Scientist: A tyrosine, the only aromatic residue at the site, sits on a helix of our target, a helix-turn-helix transcriptional regulator from Clostridium.

The target sequence is: VRRGGDYLSSVIKAARNLRGYTQEDLAKCIGISTRTYGRKESNPDSFTVSEIKKIAEILNVEKEIFFKNKLTVKVI

The starting minibinder, 91 residues long, is: PSRDDLVFAVMEDYVEELLRNIGDRRRLEEIVREIARRIGRALGAEPLFDRILIVTENSPRERLVVITMQFRKPSGREILVLVIVLEPLPQ

Folding the sequences together gives this model.
Amino acid sequence: VRRGGDYLSSVIKAARNLRGYTQEDLAKCIGISTRTYGRKESNPDSFTVSEIKKIAEILNVEKEIFFKNKLTVKVI
Amino acid sequence: PSRDDLVFAVMEDYVEELLRNIGDRRRLEEIVREIARRIGRALGAEPLFDRILIVTENSPRERLVVITMQFRKPSGREILVLVIVLEPLPQ
Repeated sequence: VRRGGDYLSSVIKAARNLRGYTQEDLAKCIGISTRTYGRKESNPDSFTVSEIKKIAEILNVEKEIFFKNKLTVKVI
Repeated sequence: PSRDDLVFAVMEDYVEELLRNIGDRRRLEEIVREIARRIGRALGAEPLFDRILIVTENSPRERLVVITMQFRKPSGREILVLVIVLEPLPQ
């Protein structure tokens, strides 16, 4: 498994924590169980494109998830 | 300048130091507290030091530092900041 999953996992976890959402909150928003969400958050290659897009919208990190730069900043 | 621009300007001063210290958790925490103080001054908001989160990934392919910070303005409004520092390493 490639290291790209570590980037996505780290960003999603950090953004979720910053916004005060639980895994259950996001799981409900994207229509999967909390257990399934937890597994996917730790191995994000398993998220569908639709799931990732929805998570990115909810967390307001659409641009940041598709990462491009050495330094990225988002103020919410 | 936008709030993103102000925070970006502060962070530019710390990118290399964060990467150099990616394996030193205590040093990272010290650097990030200094960053939070400077961002707080730039945004007119108090940093919430107990809410700082630092996540690192240090692999043969890349170095990654993800920082989240929270601030509170005198009005009581919160400001939430996400910072991502990424350095790909040569293959």

How do they meet?

Colleague: The binder's third strand pairs with the target's tail, from Lys70 to Ile76, and its first helix lies against that tail too. Its sheet covers the target helix bearing that tyrosine, Tyr7, along with Ala14 and Leu18. All structures and binding outcomes here are computed, with no experiment behind them. Each design mutates the best binder so far, the reference, and is compared with it.

Scientist: Does Arg61Gln with Leu82Pro sacrifice binding strength?

Colleague: Yes, predicted strength falls sharply. Binder Arg61 sat near the like-charged target Arg2, and Leu82 made a backbone hydrogen bond with target Lys74. Now no reliable complex emerges. Proline lacks an amide hydrogen and may disrupt the strand pairing, though the mutations aren't separated.

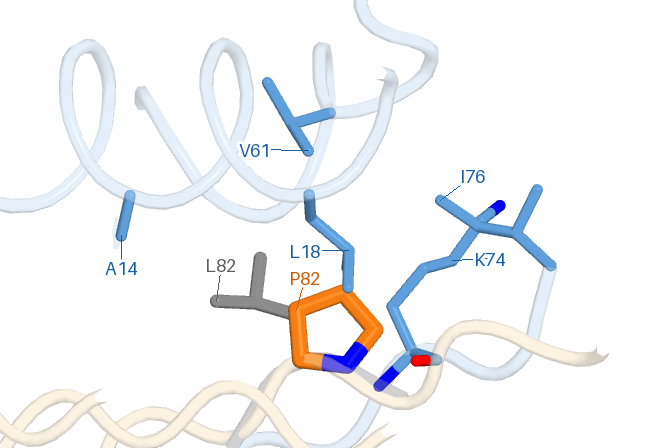
Leu82Pro is laid onto the earlier pose near target Leu18 and Lys74, with the old side chain gray, the new one orange and target residues blue. These views use one predicted model apiece and draw its polar contacts as dashes; the discussion ignores those that don't recur across predictions.

Scientist: What would you anticipate from Thr68Ile?

Colleague: A large decline in predicted binding. Threonine nestled against target Ala14 and Leu18, whereas isoleucine finds no lasting contact, and binder Leu53 loses target Asn17. I infer that this second-strand position has little spare room.

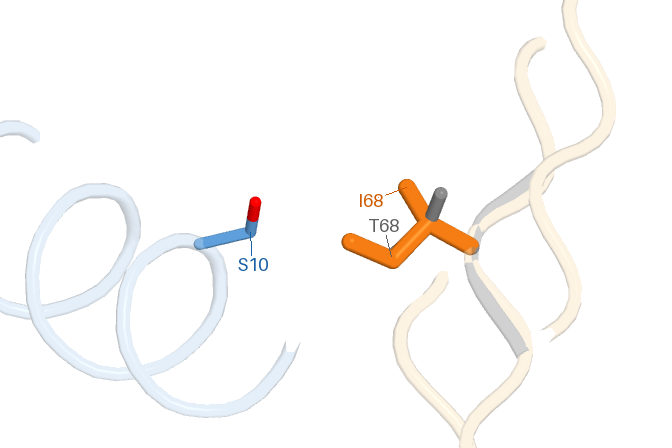
Thr68Ile is shown with target Ser10, the old binder laid onto the new pose.

Scientist: Is Glu57Arg with Ile84Thr a gain or a loss?

Colleague: A predicted loss. Arg57 removes a like-charge pairing with target Asp6 but only grazes it. Thr84 keeps the backbone bond to target Thr72 and adds another hydrogen bond, yet gives up isoleucine's packing on target Tyr7, Val11 and Thr72. That nonpolar cover may matter more than the polar gains.

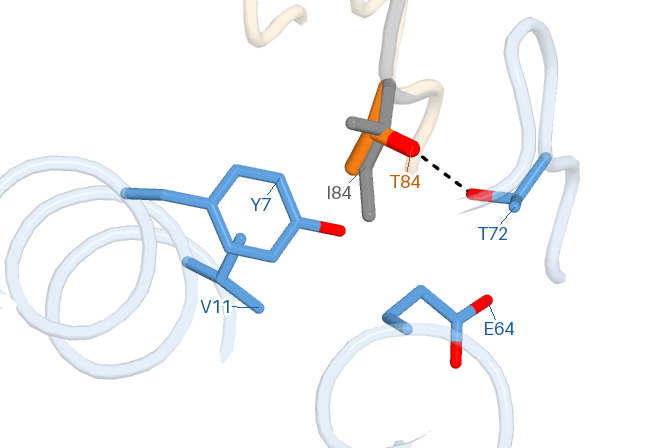
Ile84Thr is shown with target Tyr7, Val11 and Thr72.

Scientist: Does Leu53Met cost any strength?

Colleague: No, predicted strength improves, and this becomes the reference. From the first strand, leucine touched target Asn17; methionine reaches target Ala14 as well. Its longer, flexible chain probably follows the helix surface better.

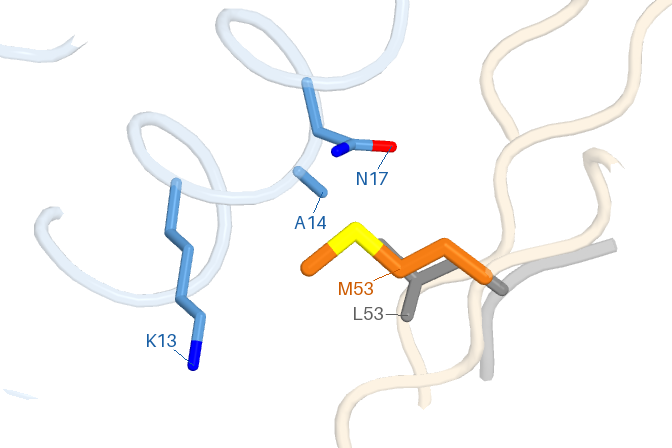
Leu53Met is shown with target Lys13, Ala14 and Asn17.

Scientist: If you tried Arg61Met with Val81Phe, what would you expect?

Colleague: A decline in modelled binding. Binder loop position 61 hardly meets the target either way. Phe81 rests on target Val75 as valine did, but binder Arg3 and Val7 lose their packing there, and Asp4 its hydrogen bond. The ring may crowd the binder's helix away.

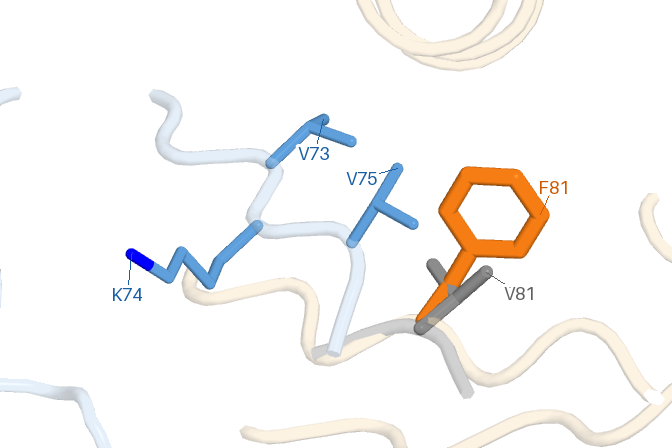
Val81Phe is shown with target Val73, Lys74 and Val75.

Scientist: In your view, is Leu19Tyr with Ile79Phe a gain or a loss?

Colleague: A heavy predicted loss. Binder position 19 still just brushes target Lys70, while Phe79 settles on target Val75, which isoleucine only skimmed. Binder Asp4 gains a salt bridge to target Lys74, but it and Val7 stop packing on Val75. Again, added bulk may displace the helix.

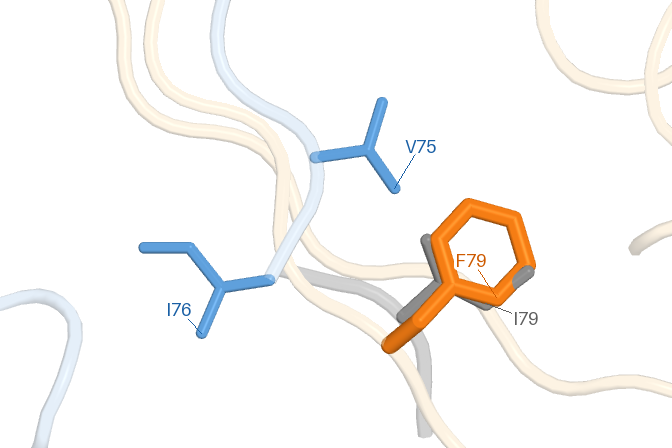
Ile79Phe is shown with target Val75 and Ile76.

Scientist: Does Met69Glu with Leu82Met weaken binding?

Colleague: Yes, severely, in the prediction. Binder Met69 lay at the fringe of target Leu18, and Leu82 paired with target Lys74. The variant has no trustworthy docking, so contacts cannot tell us whether the new charge or the reshaped side chain is responsible.

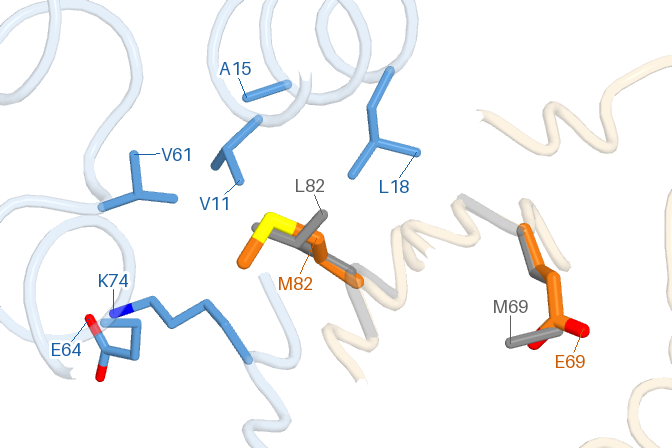
Leu82Met and Met69Glu are laid onto the earlier pose near target Val11, Leu18 and Lys74.

Scientist: What outcome would you anticipate for Thr68Met with Val85Glu?

Colleague: A steep predicted decline. Binder Thr68 lay against target Ala14 and Leu18, and Val85 lightly touched target Lys70 and Leu71. The new arrangement is too uncertain to read. Crowding at 68 would fit the isoleucine result, but the glutamate may contribute.

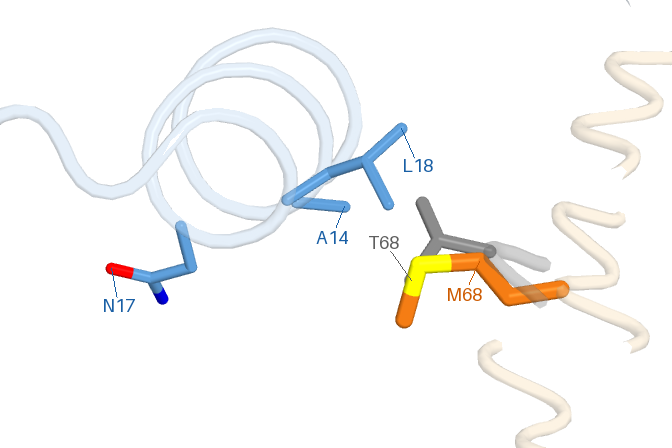
Thr68Met is shown with target Ala14, Asn17 and Leu18.

Scientist: Do you count Asp4Trp with Val83Gln as a gain or a loss?

Colleague: A large computed loss. Binder Asp4 packed against target Val75 and hydrogen-bonded to its backbone, while Val83 skirted target Leu71 through Val73. The variant cannot be placed with confidence. Either a bulky ring beside the tail or a polar group in the pairing strand could be the cause.

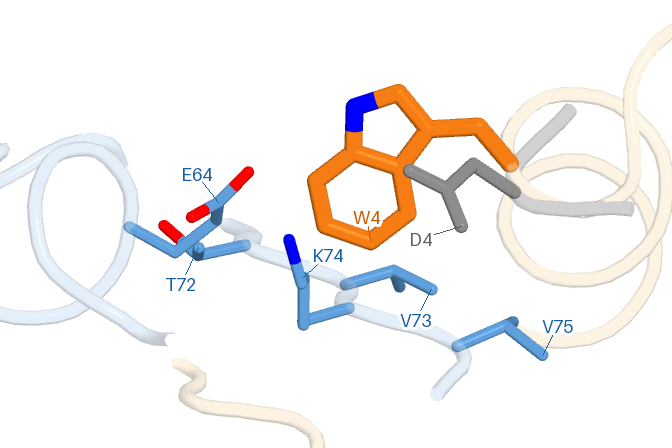
Asp4Trp is laid onto the earlier pose near target Val73, Lys74 and Val75.

Scientist: Does Leu64Gly with Leu82Met sacrifice strength?

Colleague: Yes, a great deal of predicted strength. Binder Leu64 leaned on target Tyr7 and Leu82 bonded to target Lys74; now there is no dependable binding mode. Glycine removes a side chain and tends to loosen strands. Leu82Met has also appeared in another poor design, though never alone.

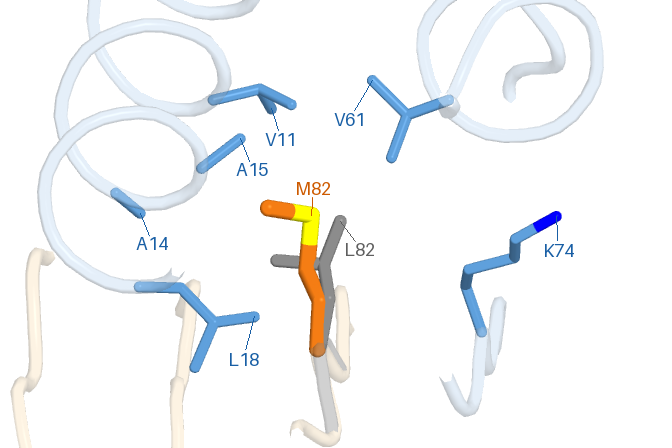
Leu82Met is laid onto the earlier pose near target Val11, Ala14, Leu18 and Lys74.

Scientist: What would you expect from Thr68Gln with Leu86Gln?

Colleague: A marked decline in predicted binding. Gln68 trades threonine's fit against target Ala14 and Leu18 for glancing contact with Leu18 and Arg19. Gln86 retains target Tyr7 and the backbone bond to Lys70, but loses Lys68. Binder Met53 also leaves target Asn17. Extra size at 68 is again a plausible cause.

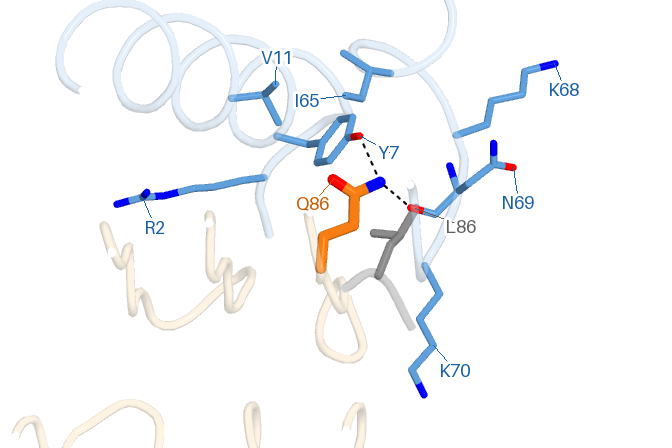
Leu86Gln is shown with target Tyr7, Lys68 and Lys70.

Scientist: Is Met53Glu with Leu64Ile a gain or a loss?

Colleague: A major predicted loss. Glu53 loses target Ala14 and scarcely reaches Asn17, and Ile64 keeps little of leucine's contact with target Tyr7. Binder Thr68 loses Ala14 too. Both the charge and the altered branching may loosen the sheet's hold on the target helix.

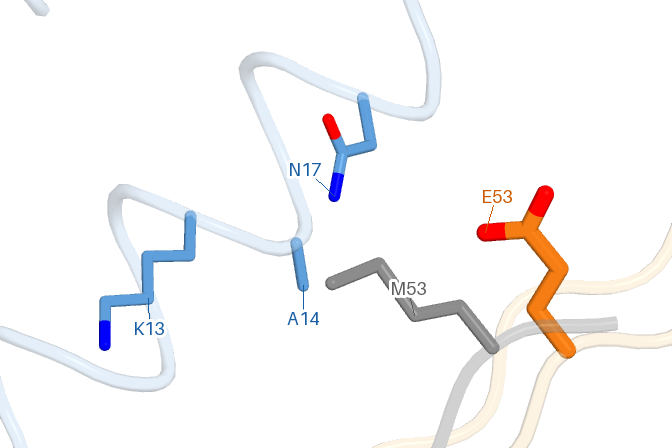
Met53Glu is shown with target Lys13, Ala14 and Asn17.

Scientist: Does Phe8Arg with Leu86Tyr give up binding strength?

Colleague: No, modelled strength improves, and both join Met53 in the reference. Arg8 exchanges phenylalanine's packing on target Leu71 and Val73 for a hydrogen bond to the Leu71 backbone. Tyr86 keeps leucine's contacts with target Tyr7, Lys68 and Lys70, perhaps offering a broader face to pack against. Neither mutation can take the credit alone.

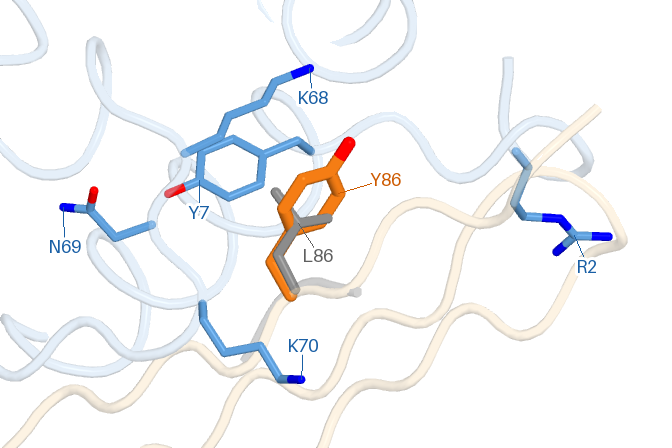
Leu86Tyr is shown with target Tyr7, Lys68 and Lys70.

Scientist: If you tried Leu80Asp, what would you anticipate?

Colleague: Essentially no change in predicted binding, so the reference stays. Aspartate loses the packing on target Ile76 but keeps the backbone bond to it and still meets target Leu18. Backbone pairing seems to matter more here than a greasy side chain.

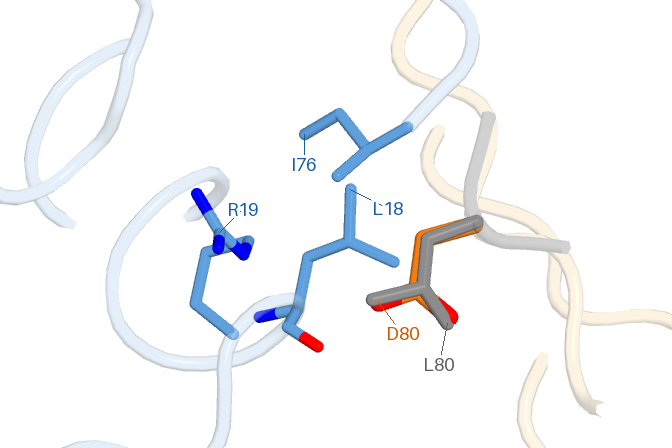
Leu80Asp is shown with target Leu18, Arg19 and Ile76.

Scientist: Would you call Glu62Leu with Leu64Phe a gain or a loss?

Colleague: A loss, as predicted. Binder Glu62 hovered near target Gly5 and Asp6, whereas Leu62 lies against target Arg3. Phe64 keeps target Tyr7 and adds Asp6 and Ser10. The interface gains contacts, so they don't explain the result.

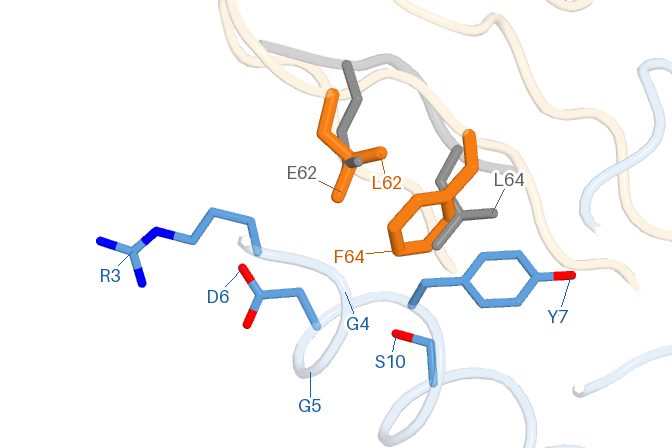
Leu64Phe and Glu62Leu are shown with target Arg3, Asp6, Tyr7 and Ser10.

Scientist: Does Glu57Gln with Leu80Phe cost strength?

Colleague: Yes, predicted strength drops. In this reference, binder Glu57 touches target Gly5 and bonds to its backbone; Gln57 instead meets target Asp6 and bonds to Ser10. Phe80 keeps target Leu18 and its backbone bond but stops packing on Ile76. Aspartate lost that same packing harmlessly, so the cause is unclear.

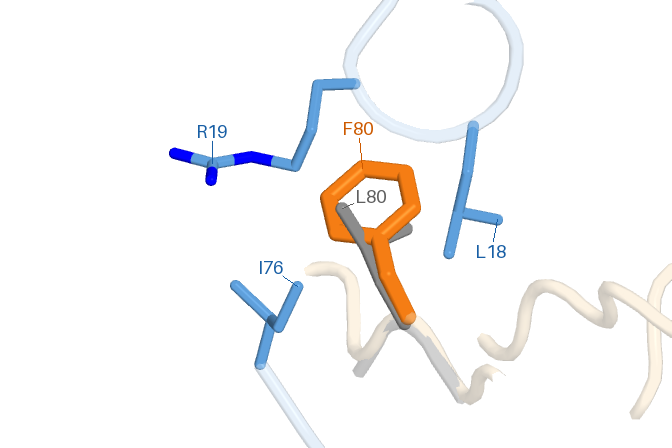
Leu80Phe is shown with target Leu18, Arg19 and Ile76.

Scientist: What do you anticipate from Glu16Gln with Ile84Leu?

Colleague: A large decline in computed binding. Gln16 forfeits the salt bridge to target Lys70, and binder Arg8 loses its bond to target Leu71. Leu84 retains isoleucine's contacts with target Tyr7, Val11 and Thr72. The missing charge is the likelier suspect, though shape at 84 could matter.

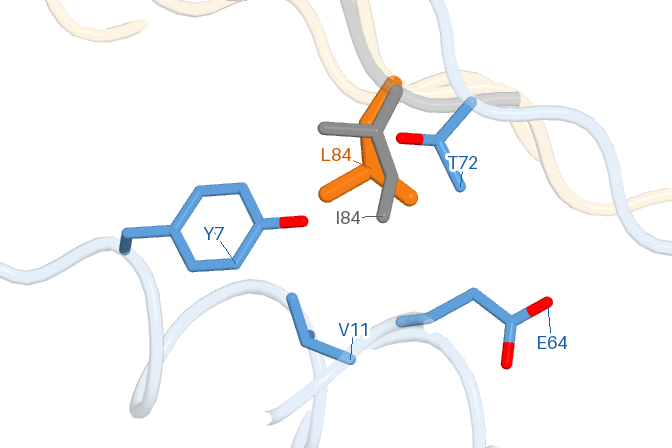
Ile84Leu is shown with target Tyr7, Val11 and Thr72.

Scientist: Is Asp4Glu with Leu80Gly a gain or a loss?

Colleague: Seemingly neither; the prediction is a wash, and neither is kept. Glu4 preserves aspartate's hold on target Val75 and extends to Val73 and Lys74. Gly80 has only the backbone bond to target Ile76, and binder Val7 and Val81 lose target Val75. Gains may offset losses, or both positions may tolerate these changes.

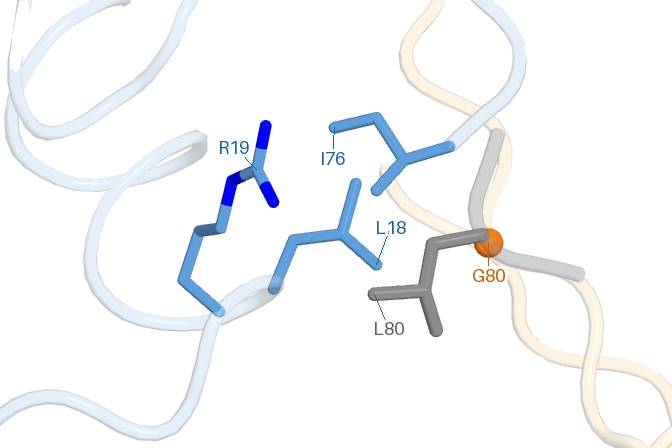
Leu80Gly is shown with target Leu18, Arg19 and Ile76.

Scientist: Does Val55Ile with Gln70Val sacrifice strength?

Colleague: No, predicted strength improves, and both enter the reference. Binder Val55 only grazed target Ser10, while isoleucine's extra carbon brings it against Ser10, Lys13 and Ala14. Val70 brushes target Leu18, where glutamine had no consistent contact in the previous reference. Fuller packing at 55 is the likelier reason, although it isn't isolated.

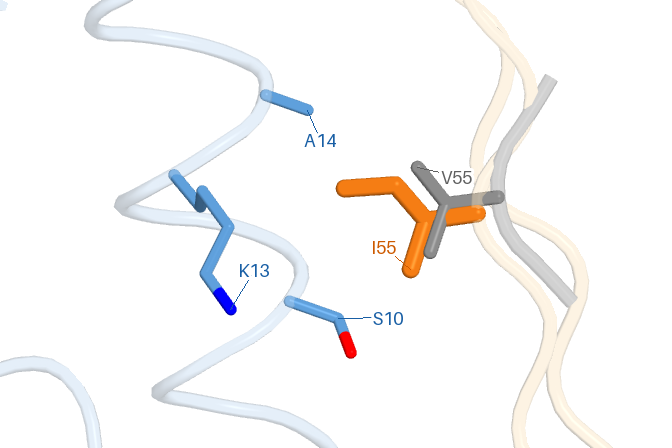
Val55Ile is shown with target Ser10, Lys13 and Ala14.

Scientist: Which design is best overall?

Colleague: That one, carrying Phe8Arg, Leu53Met, Val55Ile, Gln70Val and Leu86Tyr. Its predicted binding is far better than the start's, and its interface is modelled with confidence.

Its sequence is: PSRDDLVRAVMEDYVEELLRNIGDRRRLEEIVREIARRIGRALGAEPLFDRIMIITENSPRERLVVITMVFRKPSGREILVLVIVYEPLPQ

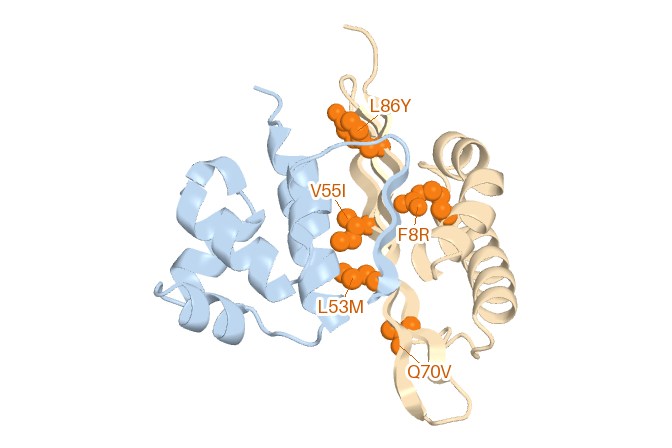
The whole final complex shows the target in pale blue, the binder in pale orange and side chains that differ from the start as orange spheres.

Scientist: So what does this target want from a binder?

Colleague: The predictions favor an unbroken strand paired with its tail, through backbone bonds from binder positions 80, 82, 84 and 86 to target Ile76, Lys74, Thr72 and Lys70. Along it they favor leucine at 82, isoleucine at 84 against target Tyr7 and Val11, and tyrosine at 86, at least alongside binder Arg8. Position 80 is more forgiving.

Over the target helix, they favor closely fitted side chains on the binder: methionine at 53, isoleucine at 55, leucine at 64 and a small threonine at 68. On the binder's helix, they favor an acidic residue at 4 by target Val75, glutamate at 16 for target Lys70, and nonpolar residues at 7, 11 and 15 along the tail.

The clearest thing to avoid is a larger residue at binder position 68. Paired mutations also argue, less directly, against proline in the pairing strand, aromatic rings at 79 or 81, a negative charge at 53 and a polar residue at 84.